Researcher: The target is a Pseudomonas outer membrane protein assembly factor BamE domain-containing protein: MYKKTLAVVALAAVAAGCSSVKENVDTAKDRIEYREQPLVRDVKTGMTKEQVLQIGGTPSTQYTRKVKPGSCNNYVLNRDGKEQVFSVGFDSAGRVDSKGFETCESADHY

The starting nanobody, numbered sequentially along its chain, is: QVQLQESGGGLVQAGGSLRLSCAASGSISSIELFDWDRQAPGKQRELVATILSGDIAYYADSVKGRFTISRDNAKNTVYLQMNSLKPEDTAVYYCNAEEQRGRIFVADYWGQGTQVTVSS

Co-folded model of the target and the binder:
């Protein structure tokens, strides 16, 4: 298991570090499980909305960000009947700035 | 700000072994996950192996039991040990890393690739 270096001055980082390790493991498992889904496999930072549309088709919903600038598409990935939320975020110029295994609403924070 | 550099590729006979290395440098403290991918001419890139930590790894079915991914945190280097090589393993092998922030990925980095050729 990958371990983060902990130091005395990193008390808040210790708590965040423990939570981050579980989230990273869960995220890696989802990325591996859904690795053949075009949105997971092919979406890269800097892509346009049109490129993402060609990769993943019509999103389930489109979200105008309220905290960060830009917009975000929500998708539901399906593999063998198991559903997994997925999102692709875009900056104010319409370029991919993120993707991941949570809703646009949940990801809309600094 | 993350640089990845692969090495260790080459020509090997079927049944042989190679060990690929991926040296990571730069702002790597936020990089939790490393992959080895490969791409043969005319084919789509495919995920070969991934490592999140020293003992959490995943492998494509086509390489399971033959390939081992590992990480040396002191050297910031990820390895792919490839045993029992077959001609169908011939490809350019890429190391890549994705910068995570919780459940999302905010950047992706790639090495230049290293050629592996397995002759019959």
């Amino acid at each position: 298991m990958y371990k983060k270096t902990l130091a005395v001055v990193a008390l808040a980082a210790v708590a965040a570090g423990c939570s981050s390790v579980k989230e990273n493991v869960d995220t890696a498992k989802d990325r591996i499980e859904y690795r053949e889904q075009p949105l997971v496999r092919d979406v890269k930072t800097g892509m346009t909305k049109e490129q993402v549309l060609q990769i993943g088709g019509t999103p389930s919903t489109q979200y105008t960000r309220k905290v960060k600038p830009g917009s975000c598409n929500n998708y539901v990935l399906n593999r063998d009947g198991k559903e997994q939320v997925f999102s692709v975020g875009f900056d104010s110029a319409g370029r991919v700035d993120s993707k991941g295994f949570e809703t646009c609403e949940s990801a809309d924070h600094y | 700000q993350v640089q990845l550099q692969e090495s260790g590729g080459g020509l090997v006979q079927a049944g042989g072994s190679l060990r690929l290395s991926c040296a990571a440098s730069g702002s790597i403290s936020s990089i939790e996950l490393f992959d080895w991918d490969r791409q043969a001419p005319g084919k789509q890139r495919e995920l070969v192996a991934t490592i999140l930590s020293g003992d959490i790894a995943y492998y494509a079915d086509s390489v399971k039991g033959r390939f081992t991914i590992s990480r040396d945190n002191a050297k910031n280097t990820v390895y792919l040990q490839m045993n029992s090589l077959k001609p169908e393993d011939t490809a350019v092998y890429y190391c890549n890393a994705e910068e995570q922030r919780g459940r999302i990925f905010v950047a992706d980095y790639w090495g230049q690739g290293t050629q592996v050729t397995v002759s019959s």

What is the site like?

Modeller: The binder's CDRs meet a target helix spanning Asn24 to Ile32, and CDR3 also lies against the target strand at Ser98 to Gly100. All structures and binding effects here are predicted, not measured.

Researcher: The first step changes aspartate 108 to tyrosine in CDR3. The aspartate hydrogen-bonds to target Thr45.

Modeller: It ranks worse. Tyrosine rests against target Lys44 and Lys99 and bonds to Thr45 through its backbone, but the pose shifts. A small acid may suit these lysine-rich surroundings better.

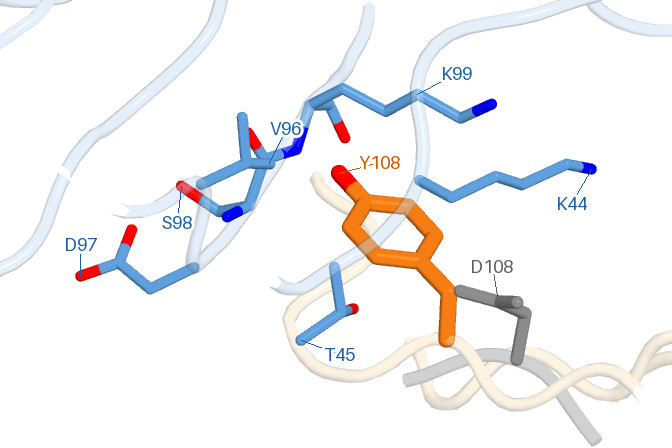
Aspartate 108 to tyrosine near target Lys44, Thr45 and Lys99, with the old side chain gray, the new orange and the target blue. Here and below, any dashes link polar atoms that lie close in one sampled model; only those that persist from model to model count as bonds in the text.

Researcher: What about glycine 102 to alanine with arginine 103 to tyrosine? The glycine grazes the target helix; the arginine bonds to target Thr27, Asp30 and Phe101.

Modeller: The pair ranks far worse, and no reliable pose emerges. Losing the arginine's network is a plausible cause, though the replacements cannot be separated.

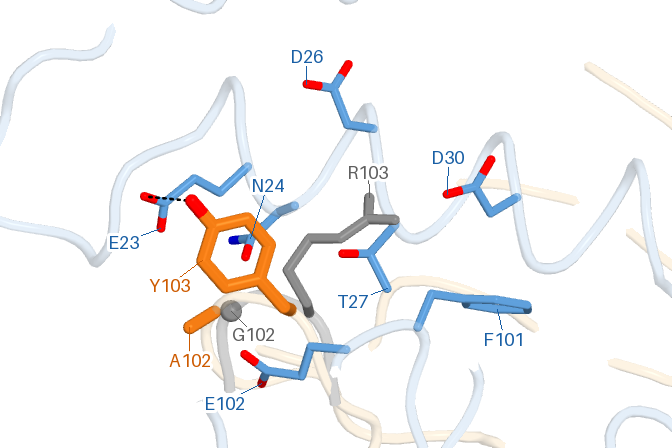
Arginine 103 to tyrosine and glycine 102 to alanine, near target Thr27, Asp30 and Phe101.

Researcher: And isoleucine 104 to methionine? This CDR3 residue lies across target Ser98 to Gly100, Glu102 and Ala107.

Modeller: Methionine is predicted to bind better and joins the running best. Its partners are unchanged, but binder Arg103 gains a backbone bond to target Glu102. An unbranched, flexible chain may settle more easily against the strand.

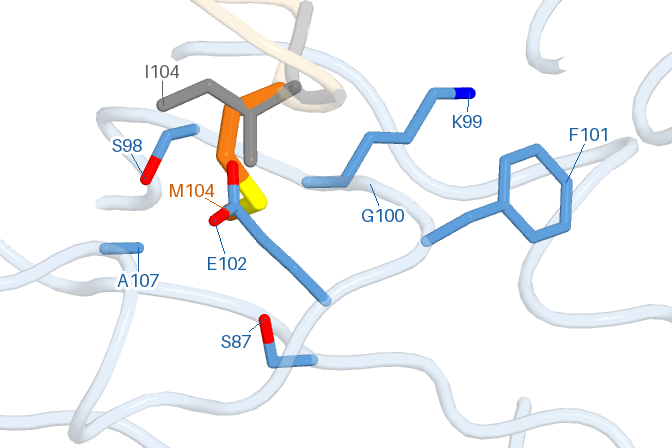
Isoleucine 104 to methionine beside target Ser98, Lys99 and Gly100.

Researcher: Next are tyrosine 58 to valine and glycine 102 to asparagine. The CDR2 tyrosine covers target Ala28, Lys29 and Ile32; the glycine makes only glancing contact.

Modeller: Together they rank worse. Valine reaches only Ile32, and asparagine adds nothing firm. Reduced coverage of the helix may contribute.

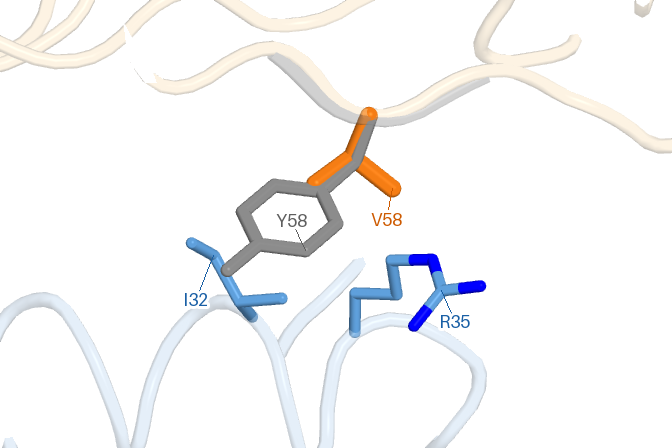
Tyrosine 58 to valine near target Ile32 and Arg35, with the old binder overlaid on the new pose.

Researcher: How does leucine 52 to threonine fare? This CDR2 leucine touches target Asn24, Val25 and Ala28.

Modeller: The ranking is about the same, so leucine stays. Threonine meets target Ile32 instead, and gains and losses elsewhere may cancel.

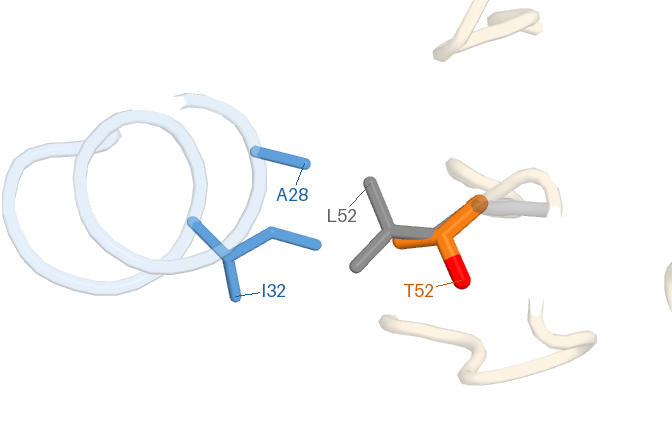
Leucine 52 to threonine near target Ala28 and Ile32, with the old binder superposed on the new pose.

Researcher: Consider glutamate 32 to arginine with phenylalanine 105 to tyrosine. The CDR1 glutamate hydrogen-bonds to target Asn24; the CDR3 ring contacts target Thr27, Arg31 and Lys99.

Modeller: Predicted binding is worse. Tyrosine keeps the ring's contacts, but arginine only brushes Asn24, and binder Arg103 loses its bond to target Thr27. Either replacement could be responsible.

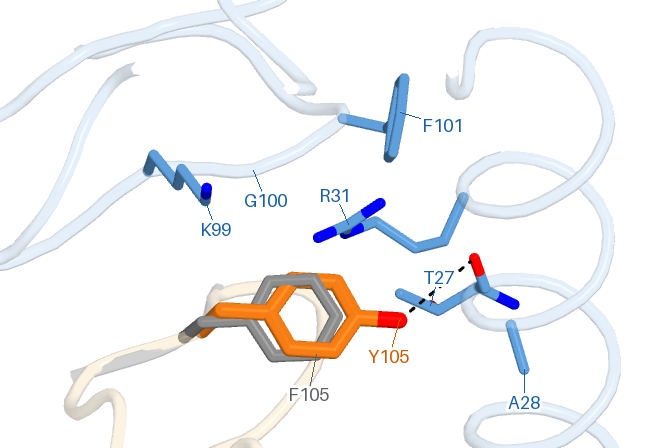
Phenylalanine 105 to tyrosine among target Thr27, Arg31 and Lys99.

Researcher: What about arginine 103 to leucine alone? The arginine has a salt bridge to target Asp30 and hydrogen bonds to Thr27, Phe101 and Glu102.

Modeller: That ranks worse. Leucine only leans on target Glu23 and Glu102, and all those bonds disappear. This acidic patch seems to need a long, positive hydrogen-bond donor.

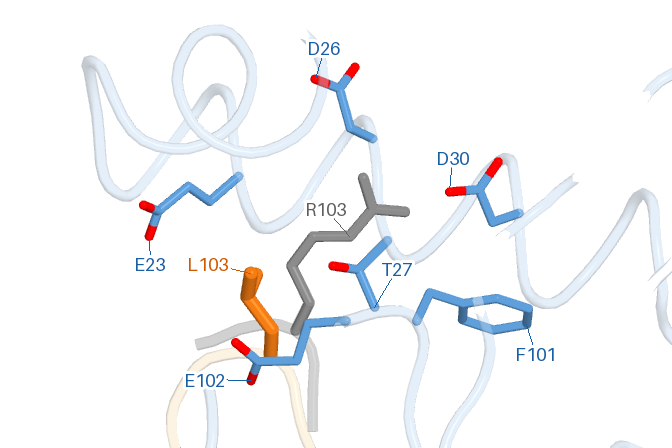
Arginine 103 to leucine near target Glu23, Asp30 and Glu102.

Researcher: Now take leucine 52 to phenylalanine and methionine 104 to phenylalanine. The leucine sits on the target helix, the methionine on the strand.

Modeller: This design ranks far worse. Binder Phe52 retains only target Ala28, and Phe104 loses target Ser98. Rigid rings may fit poorly at either spot or both.

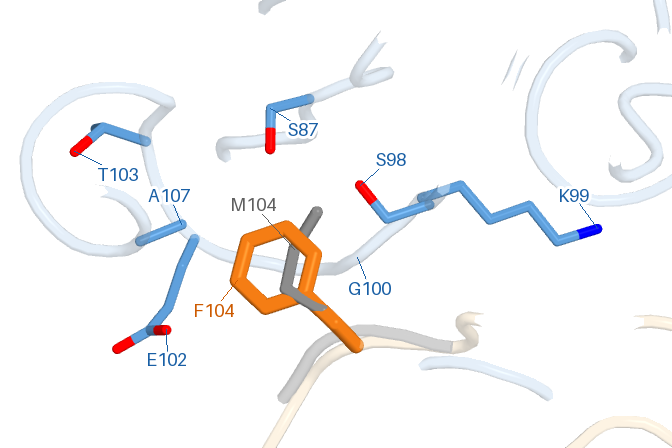
Methionine 104 to phenylalanine beside target Ser98, Gly100 and Ala107.

Researcher: And glutamate 32 to asparagine with glutamine 100 to leucine? Both old residues hydrogen-bond to target Asn24, and the CDR3 glutamine also touches Thr27.

Modeller: The pair is predicted to bind far better, and both enter the running best. Leucine nestles against Asn24 and Thr27, asparagine hardly meets the target, and binder Leu47 and Ala60 gain helix-side contacts. Nonpolar packing may outweigh exposed hydrogen bonds, or removing a charge may help; neither replacement is isolated.

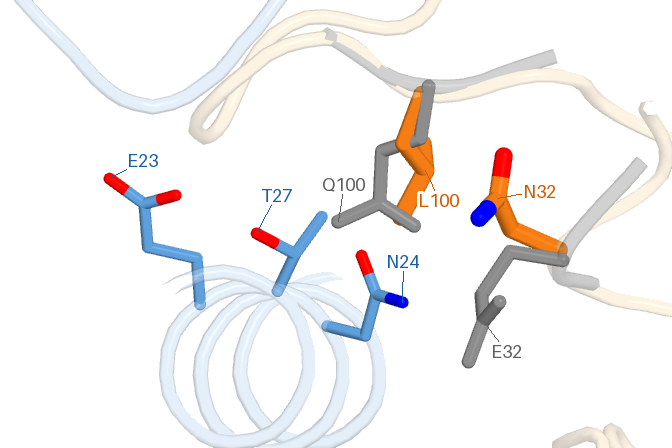
Glutamine 100 to leucine and glutamate 32 to asparagine, near target Asn24 and Thr27.

Researcher: What does tyrosine 58 to phenylalanine do? The tyrosine rests on target Ala28, Lys29 and Ile32.

Modeller: It ranks about level and is not kept. The ring holds those contacts and adds target Val25, suggesting the hydroxyl is dispensable.

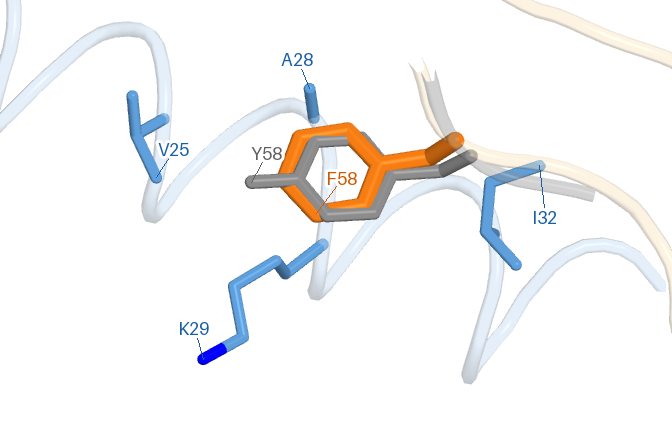
Tyrosine 58 to phenylalanine over target Val25, Ala28, Lys29 and Ile32.

Researcher: And serine 30 to asparagine, at a CDR1 position with no lasting target contact?

Modeller: The ranking is essentially unchanged, and serine stays. Asparagine finds no steady partner either.

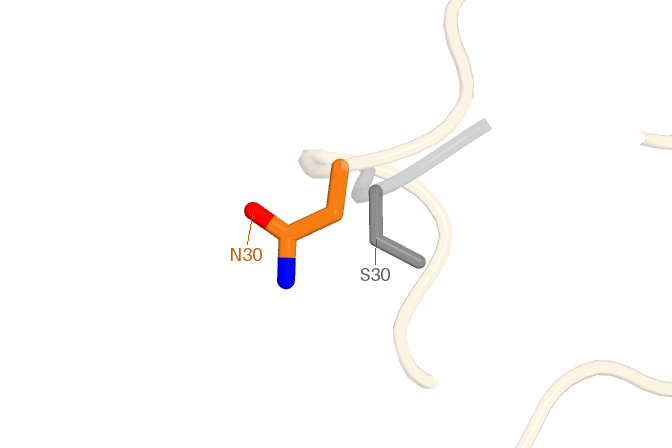
Serine 30 to asparagine, with no target residue close enough to draw.

Researcher: Next come glycine 102 to asparagine and arginine 103 to serine. The glycine skims the target, while the arginine bonds to target Asp26, Thr27, Asp30, Phe101 and Glu102.

Modeller: They rank worse. Asparagine touches target His109 and serine bonds to Glu23, which probably cannot make up for the arginine's network.

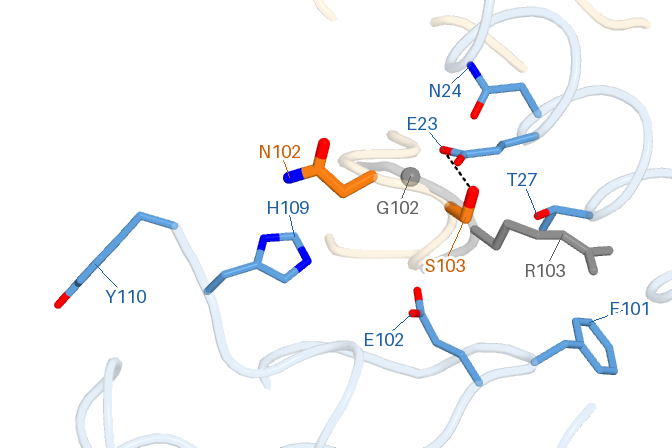
Arginine 103 to serine and glycine 102 to asparagine, near target Glu23, Phe101 and His109.

Researcher: What about glycine 102 to arginine alone? The glycine lies loosely by target Glu23 and Glu102.

Modeller: Predicted binding is much the same, so glycine remains. Arginine forms salt bridges with both glutamates and bonds to target Ser106. Shedding water and immobilizing a long chain may offset those gains.

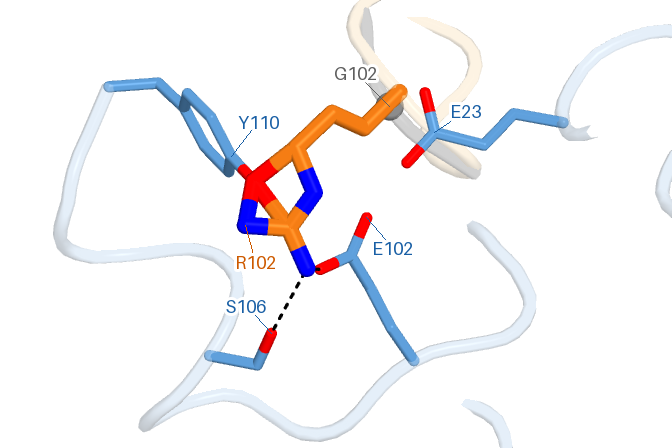
Glycine 102 to arginine near target Glu23, Glu102 and Ser106.

Researcher: And leucine 100 to phenylalanine, where leucine fits against target Asn24 and Thr27?

Modeller: Phenylalanine ranks far worse. Its partners are the same, but binder framework residues Gln44, Arg45 and Leu47 lose contacts. The ring may be too bulky, disturbing how the nanobody sits.

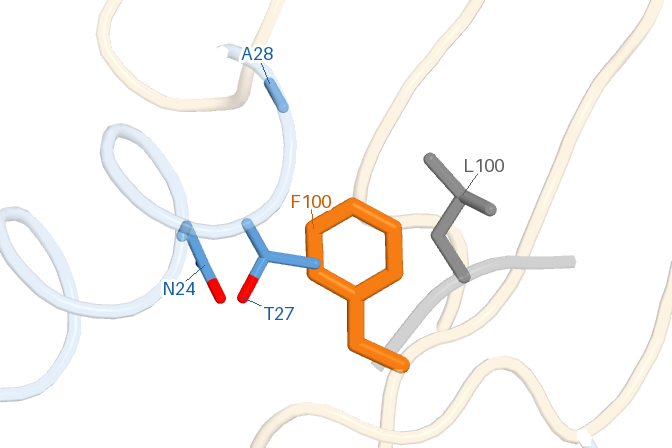
Leucine 100 to phenylalanine beside target Asn24, Thr27 and Ala28.

Researcher: Consider tyrosine 58 to phenylalanine with phenylalanine 105 to isoleucine. The tyrosine covers the target helix; the old phenylalanine touches target Thr27, Arg31, Lys99 and Phe101.

Modeller: This ranks better, and the running best takes both. Isoleucine keeps Arg31, Lys99 and the backbone bond to Lys99, while binder Glu46 gains a salt bridge to target Arg35. Binder Phe58 alone was neutral, so the smaller residue at 105 probably matters, perhaps in combination with it.

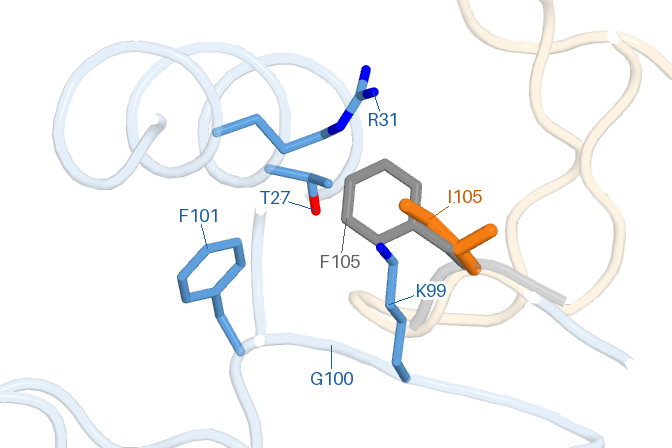
Phenylalanine 105 to isoleucine among target Thr27, Arg31 and Lys99.

Researcher: How about leucine 52 to asparagine with leucine 100 to valine? Both leucines touch target Asn24; the first also meets Val25, the second Thr27.

Modeller: They rank about the same, and neither is adopted. Asparagine hydrogen-bonds to Asn24, while valine scarcely reaches Thr27. New CDR2 packing on the helix may compensate.

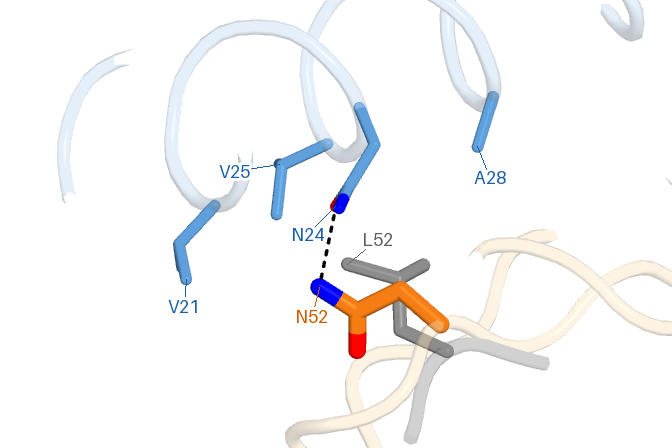
Leucine 52 to asparagine near target Asn24, Val25 and Ala28.

Researcher: And glutamate 98 to proline with isoleucine 105 to valine? The CDR3 glutamate forms a salt bridge with target Arg31; the isoleucine contacts Arg31 and Lys99.

Modeller: There is no clear change in ranking, so both are left out. Proline still touches Arg31, and valine keeps only the backbone bond to Lys99. A new bond from binder Asn96 to Arg31 may offset the lost salt bridge.

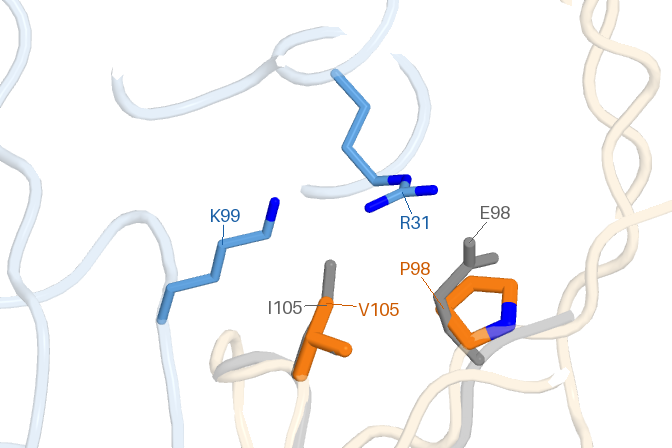
Isoleucine 105 to valine and glutamate 98 to proline, near target Arg31 and Lys99.

Researcher: Which design is best overall?

Modeller: The one carrying Asn32, Phe58, Leu100, Met104 and Ile105, which ranks far better than the start and has a confidently predicted interface: QVQLQESGGGLVQAGGSLRLSCAASGSISSINLFDWDRQAPGKQRELVATILSGDIAFYADSVKGRFTISRDNAKNTVYLQMNSLKPEDTAVYYCNAEELRGRMIVADYWGQGTQVTVSS

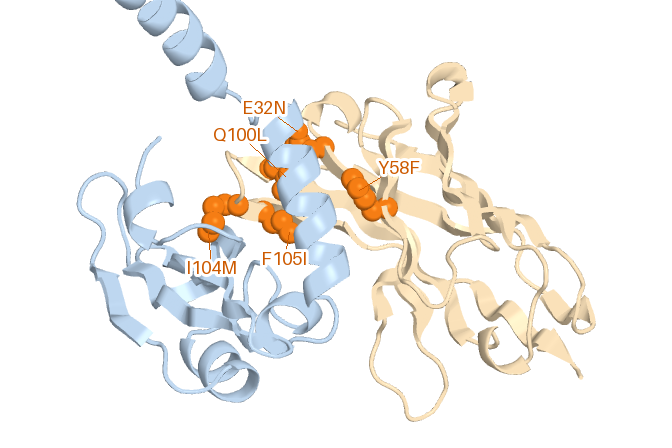
The final complex, target pale blue and binder pale orange, with changed side chains as orange spheres.

Researcher: What does this target want from a binder?

Modeller: The predictions favor a CDR3 that spans helix and strand. On the binder, that means Arg103 reaching target Asp30, flexible Met104 along the strand, and moderate aliphatic residues at 100 and 105, the latter backbone-bonded to target Lys99. They also favor a ring at binder position 58 over the helix, neutral Asn32 alongside Leu100, and Asp108 by target Thr45. Binder Asp35 and Glu98 pair with target Arg31, though the latter seems replaceable.

The predictions argue against giving up binder Arg103, placing rings at 100 or 108, or adding them at 52 and 104 together. Extra salt bridges from position 102 bring no predicted gain.